Designing a minibinder for a VOC domain-containing protein

Target, a VOC domain-containing protein: MKARIELTSVFVDDQAKAEAFYTEKLGFVVKNDVPTGPFRWLTVVSGDVPDGPELLLEPNEHPAAQAYQAALVADGIPCASFKVDDVRVACAELVAAGVAVVSEPMESGPVTVAVIDDTCGNFIQLVSDN

Starting binder: SAFERFARRNLKRVAADIKKTGKLPTSDGRVLDLDKDREEMFEYLKTIFSHIDPDLGDDFESEVKRRGASSPEELADVILEVRNR

This is the structural model for those sequences.
Amino acid sequence: MKARIELTSVFVDDQAKAEAFYTEKLGFVVKNDVPTGPFRWLTVVSGDVPDGPELLLEPNEHPAAQAYQAALVADGIPCASFKVDDVRVACAELVAAGVAVVSEPMESGPVTVAVIDDTCGNFIQLVSDN
Amino acid sequence: SAFERFARRNLKRVAADIKKTGKLPTSDGRVLDLDKDREEMFEYLKTIFSHIDPDLGDDFESEVKRRGASSPEELADVILEVRNR
Repeated sequence: MKARIELTSVFVDDQAKAEAFYTEKLGFVVKNDVPTGPFRWLTVVSGDVPDGPELLLEPNEHPAAQAYQAALVADGIPCASFKVDDVRVACAELVAAGVAVVSEPMESGPVTVAVIDDTCGNFIQLVSDN
Repeated sequence: SAFERFARRNLKRVAADIKKTGKLPTSDGRVLDLDKDREEMFEYLKTIFSHIDPDLGDDFESEVKRRGASSPEELADVILEVRNR
């Protein structure tokens, strides 16, 4: 068997806010947006990989999801890691756009990493190759 | 599919909300009322089912007509039955 990641998710507290952050601040593009009642089947992809893995911006309605997000944030643990071309440039752009950088860019061997607040209940790690 | 499971889960919540309040919050921030927005509510629900499977959209429409789903309870029952198909 050779599994591949087709779809994964991050919990978000408000899908409209999450859409704005993930598209406007992180440069994802919406792939699916289908209303299903109070919530949307809302997925994003990297614009340069339109057939790549989808990220579902998943409502955190379930109390377990809310507890999970709070616990990870309290311990400073990012829920996901996204690759960018240059973490230092990305963080400078994000700061200029009003995004909180929780952990400043730091070189860690072959990579540079930073952590940001996505304003949706999560810390997100950003990583670039040195 | 992950979309079908997501949509069926949300339809369960929708049925419960309609049964309790007669209302359907939509993802664009509006709240449809079974008494005031009946036709729009039925069309919105049919559209959700049709995204899962066109046959489910047709089934929802047929069951609403067959049962005369005029009350919150009756509409919620139709939603739950069609959702489980």

All structures and effects on binding here are computed, not measured, and may be mistaken.

1. Q: The binder's F3, in helix 1, rests against target V34 and W41. What does F3L do? A: Predicted affinity falls. Leucine reaches the same two residues and binder A7 gains contact with target T36, so the contacts alone do not explain the drop. An aromatic ring may fit beside W41 better.

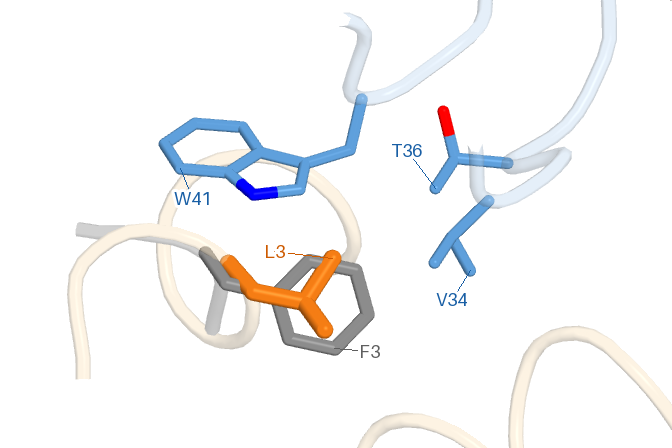
F3L, with the old side chain in gray, the new one in orange and target V34, T36 and W41 in blue. Only one of the repeated predictions is pictured each time, with dashes for its possible hydrogen bonds; the text follows the consensus of the predictions, so the two can differ.

2. Q: Binder P25, in strand 1, grazes target G37 and P38, while Y44, in helix 2, lies against target P35 and hydrogen-bonds to the G37 backbone. How does P25V/Y44N fare? A: It ranks about the same and is not kept. V25 stays peripheral and N44 makes no lasting contact. A new hydrogen bond from binder N10 to the target's T36 backbone may offset the loss.

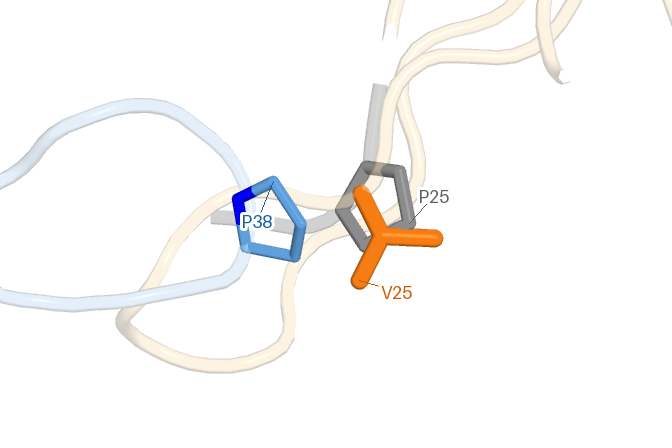
P25V beside target P38.

3. Q: In binder helix 1, F6 nestles among target T36, R40, W41 and P59, and V14 skims T36, G37 and P38. What follows from F6I/V14I? A: Computed binding goes down sharply. No reliable bound arrangement emerges. Losing the well-surrounded ring is the likelier cause, though neither mutation is tested alone.

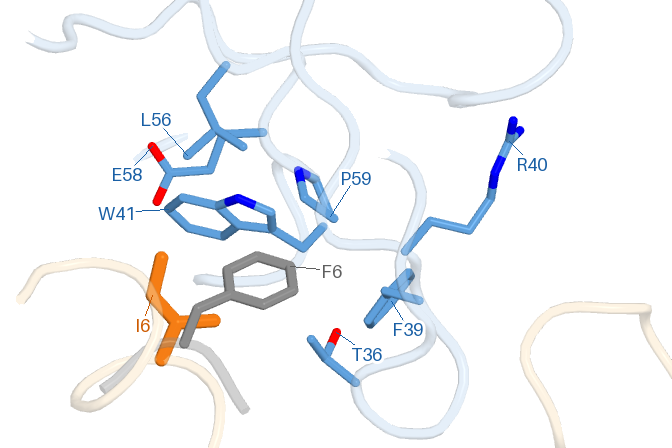
F6I among target T36, F39, R40, W41, L56, E58 and P59.

4. Q: What if F6N alone replaces that ring, putting a small amide by target T36, R40, W41 and P59? A: The design is inferior by the score. N6 retains only W41, binder R9 loses its salt bridge to target E58, and binder R13 no longer leans on target E61. The ring probably helps seat this whole stretch of helix.

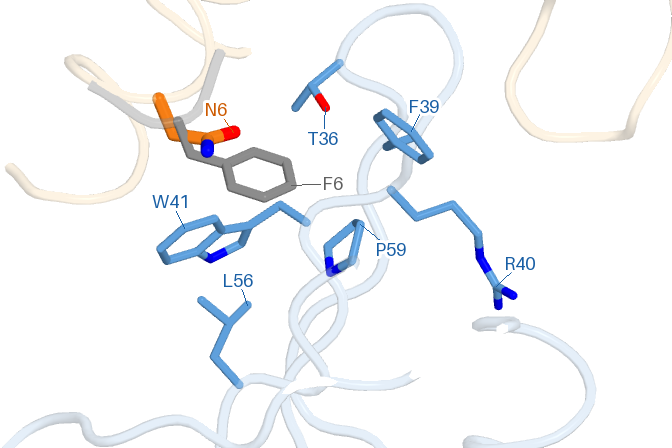
F6N with target T36, F39, R40, W41, L56 and P59.

5. Q: One turn along from F6 and its cluster of target partners, binder N10 hydrogen-bonds to target T36 and touches F39. What is the effect of F6M/N10Q? A: It ranks far worse, and the binder cannot be placed with confidence. Although methionine stays hydrophobic and glutamine keeps the amide, shape and reach may matter at one or both positions.

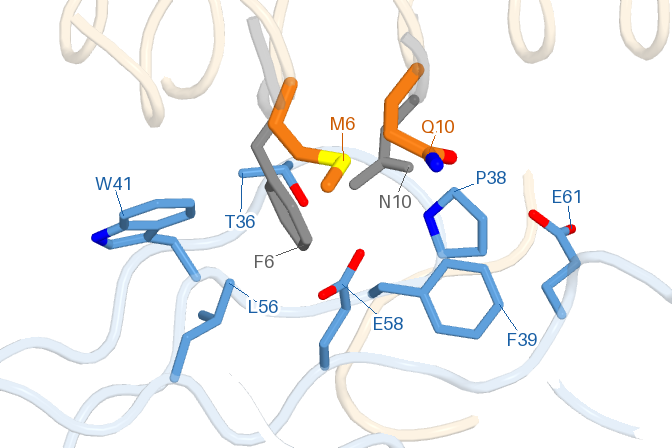
F6M/N10Q near target T36, P38, F39, W41, L56, E58 and E61.

6. Q: Binder Y44 meets target P35 and hydrogen-bonds to the G37 backbone. What happens when Y44F removes its hydroxyl? A: Predicted affinity is essentially unchanged, and the parent sequence stays. F44 lies against P35 and G37, while binder N10 loses its packing against target T36. The tyrosine's hydrogen bond appears dispensable, as in design 2.

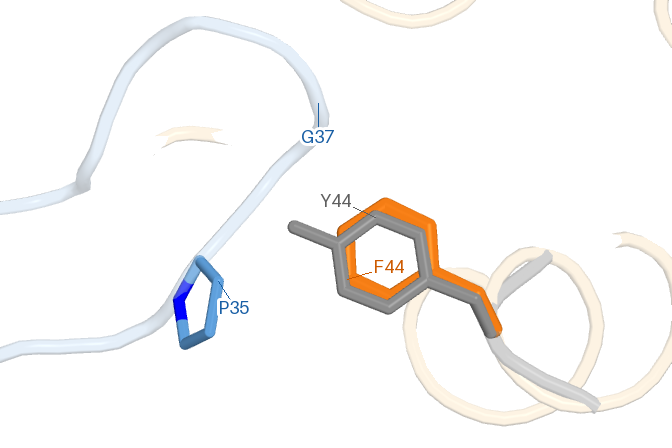
Y44F next to target P35 and G37.

7. Q: S27, in a binder loop, shares a backbone-to-backbone hydrogen bond with target G37 and touches R40. How does S27P compare? A: Computed binding goes up, and this becomes the parent sequence. Proline gives up the hydrogen bond but fits against target P35, P38, F39 and R40, and binder Y44 adds packing against G37. The broader contact, perhaps helped by a stiffer loop, seems to outweigh the lost bond.

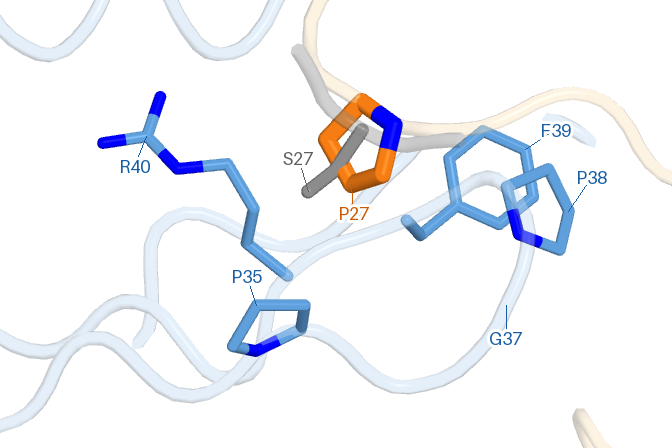
S27P with target P35, G37, P38, F39 and R40.

8. Q: Binder F3 now touches target V34, T36 and W41; F6 touches T36, R40, W41 and P59; and Y44 engages P35 and G37. Where does F3W/F6I/Y44T rank? A: Far worse than the parent sequence, with no dependable model of the complex. F6I, shared with design 3, is a plausible cause, but the three mutations cannot be separated.

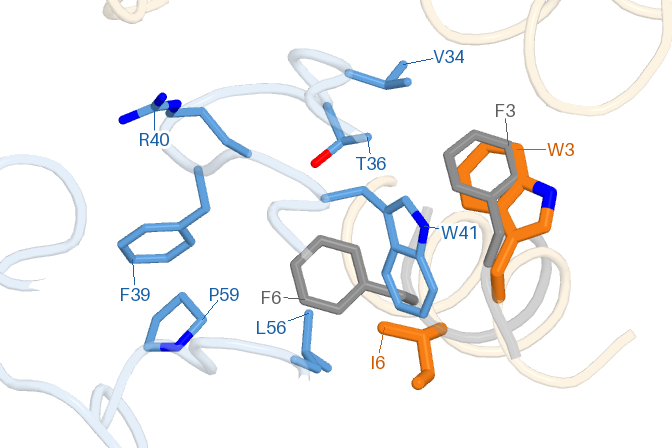
F6I and F3W laid onto the parent sequence's pose, with target V34, T36, F39, R40, W41, L56 and P59.

9. Q: Binder F3 contacts target V34, T36 and W41, T26 in strand 1 brushes G37 and P38, and P27 covers P35, P38, F39 and R40. What does F3Y/T26K/P27S bring? A: Predicted affinity falls. Y3 and K26 keep their predecessors' contacts, while S27 regains the G37 hydrogen bond but loses P35 and P38. Binder N10 shifts its packing from target T36 to F39. Given design 7, removing proline probably contributes.

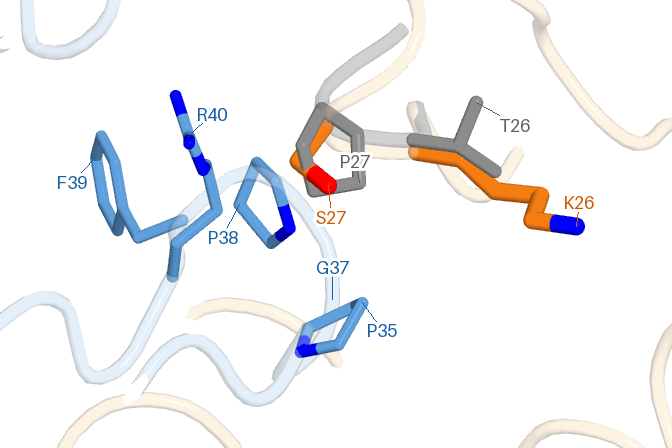
P27S and T26K beside target P35, G37, P38, F39 and R40.

10. Q: Binder P25 and T26 only graze target G37 and P38, and I48, in helix 2, sits against T36. What about P25N/T26L/I48N? A: The design is superior by the score, and all three mutations carry forward. N25 and L26 remain peripheral, whereas N48 keeps T36 and hydrogen-bonds to the G37 backbone. Binder A7 and V14 gain target T36 and G37 respectively, while P27 loses P35. Pairing an amide with exposed backbone may explain the gain, though I48N is not isolated.

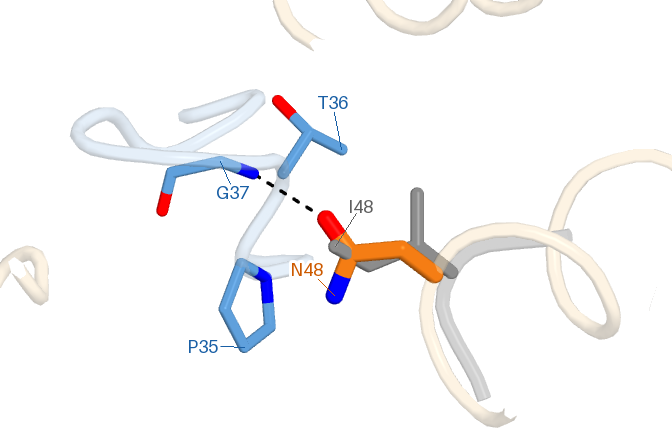
I48N by target P35, T36 and G37.

11. Q: Binder F3 still spans target V34, T36 and W41. What does F3V do to the new parent sequence? A: Computed binding goes down steeply. V3 reaches only W41, and binder V14 loses contact with target G37. Valine is probably too short to bridge this patch, and its branching is also less suited to a helix.

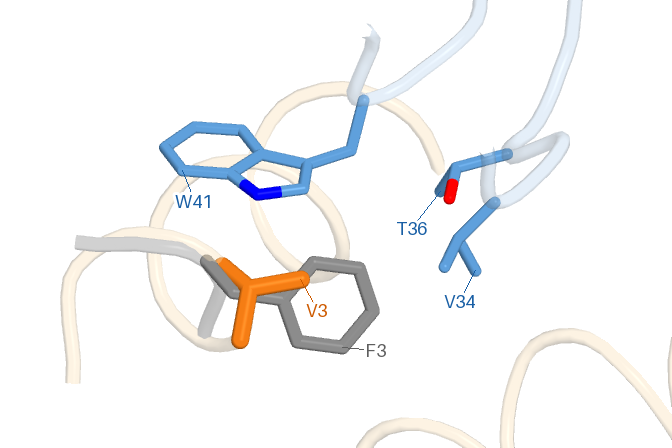
F3V facing target V34, T36 and W41.

12. Q: The binder's own E61, in helix 3, has no persistent contact with the target. Does E61M change anything? A: Predicted affinity holds about level, and the mutation is not kept. Methionine finds no steady partner on the target either, which probably explains why removing the charge matters little.

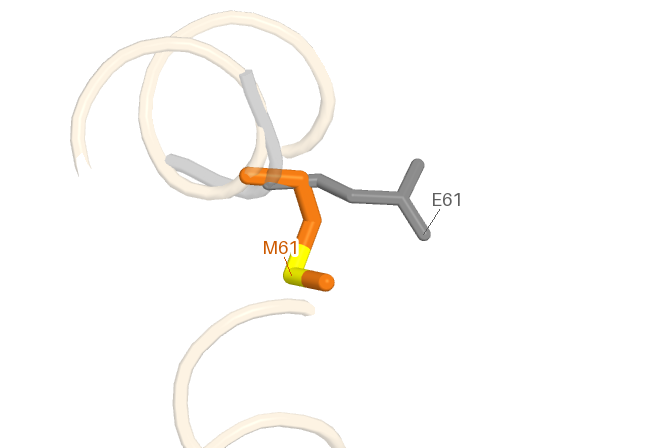
Binder mutation E61M, with no target residue close enough to draw.

13. Q: Binder F6 now lies against target R40, W41 and P59, and N10 hydrogen-bonds to both the side chain and backbone of T36. How does F6T/N10Y turn out? A: It is far inferior by the score, and its placement on the target is uncertain. Threonine may leave a gap, while tyrosine may be too bulky to reproduce the amide's bonds.

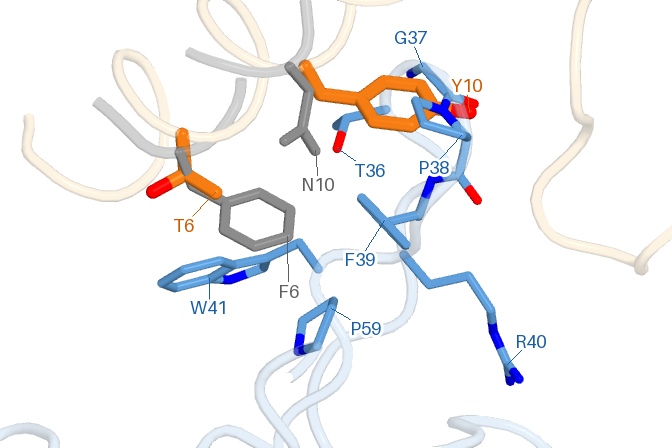
F6T/N10Y laid onto the parent sequence's pose, with target T36, G37, P38, F39, R40, W41 and P59.

14. Q: Binder V14 touches target G37, while R83, in helix 4, has no regular target partner. What comes of V14S/R83A? A: Predicted affinity rises, making this the parent sequence. S14 only skims G37 and P38, and A83 remains unengaged. Binder F6 gains target L56, N10 gains F39 and P27 regains P35, while A2 and N48 lose their packing against target W41 and T36 respectively. A smaller residue 14 may let the interface resettle, but either mutation could be responsible.

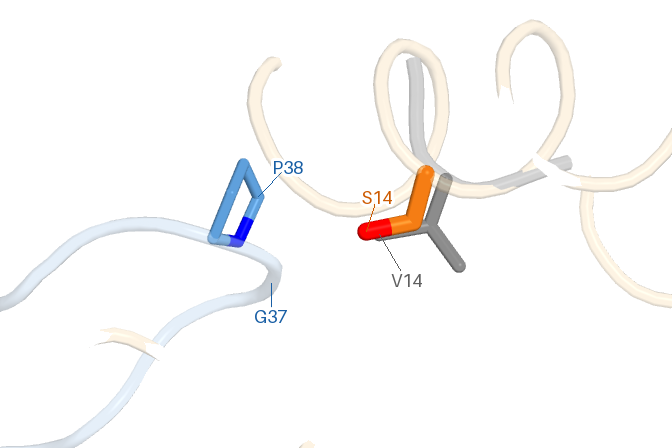
V14S near target G37 and P38.

15. Q: Binder P27 covers target P35, P38, F39 and R40, and N48 hydrogen-bonds to the G37 backbone. What is the result of P27S/N48L? A: The design ranks far worse. S27 bonds to G37 and keeps F39 and R40, while L48 trades the hydrogen bond for contact with P35 and T36. Binder F3 loses target T36, and Y44 loses both P35 and its bond to G37. Together, the mutations seem to loosen the fit around the target loop.

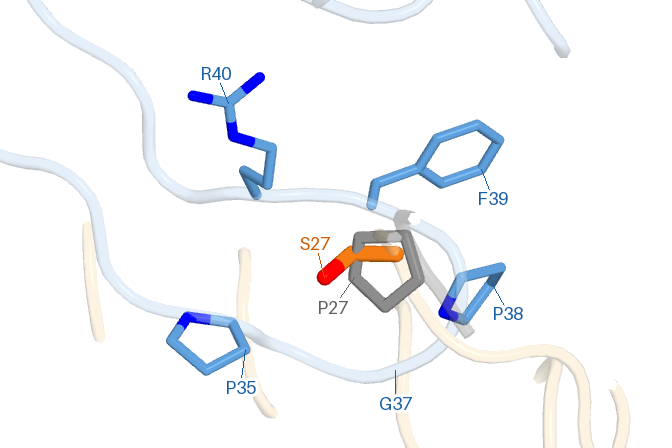
P27S with target P35, G37, P38, F39 and R40.

16. Q: Binder F3 rests on target V34, T36 and W41, and L26 just reaches P38. How does F3M/L26Y do? A: Computed binding goes down. M3 keeps only W41, and Y26 lightly brushes G37 and P38. Binder N48 regains target T36, but H51 in helix 2 loses P35. Losing the ring at position 3 is the likely cause, in line with designs 1 and 11.

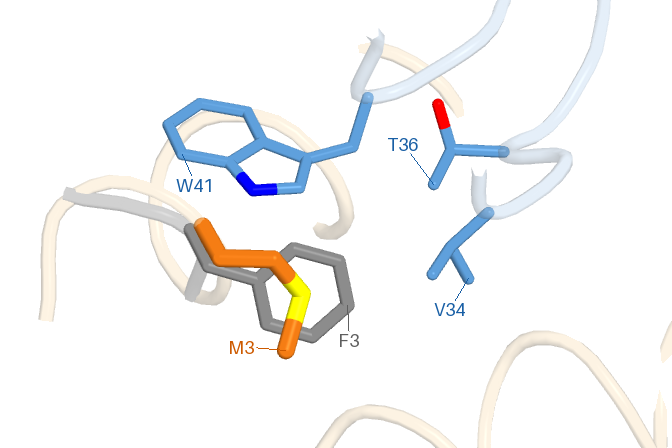
F3M alongside target V34, T36 and W41.

The best overall is design 14, which carries V14S/P25N/T26L/S27P/I48N/R83A and ranks far better than the start, with a confidently predicted interface.

Final binder: SAFERFARRNLKRSAADIKKTGKLNLPDGRVLDLDKDREEMFEYLKTNFSHIDPDLGDDFESEVKRRGASSPEELADVILEVANR

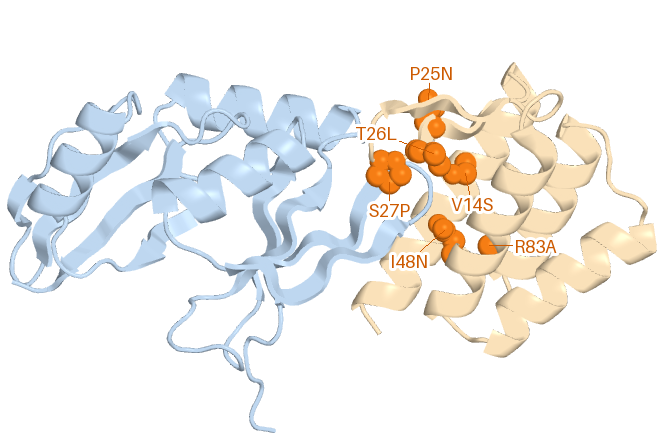
The whole final complex, with the target in pale blue, the binder in pale orange and side chains that differ from the start as orange spheres.

Against this target, the predictions favor phenylalanine at binder positions 3 and 6, both against target W41, with F3 extending to V34 and F6 to L56 and P59. Along the same helix, N10 hydrogen-bonds to target T36, although it is only ever mutated together with F6. Binder R9 and R13, never varied, form salt bridges with target E58 and E61.

Around the target's G37–P38 loop, the predictions favor proline at binder position 27 and, less certainly, asparagine at 48 to bond with the backbone and a small residue at 14. Binder Y44 and H51 flank target P35, but position 44 tolerates phenylalanine, and binder position 61 accepts methionine. The changes to avoid are replacing F6, putting a non-aromatic side chain at position 3 and returning P27 to serine, since predicted affinity falls in every design that includes one of them.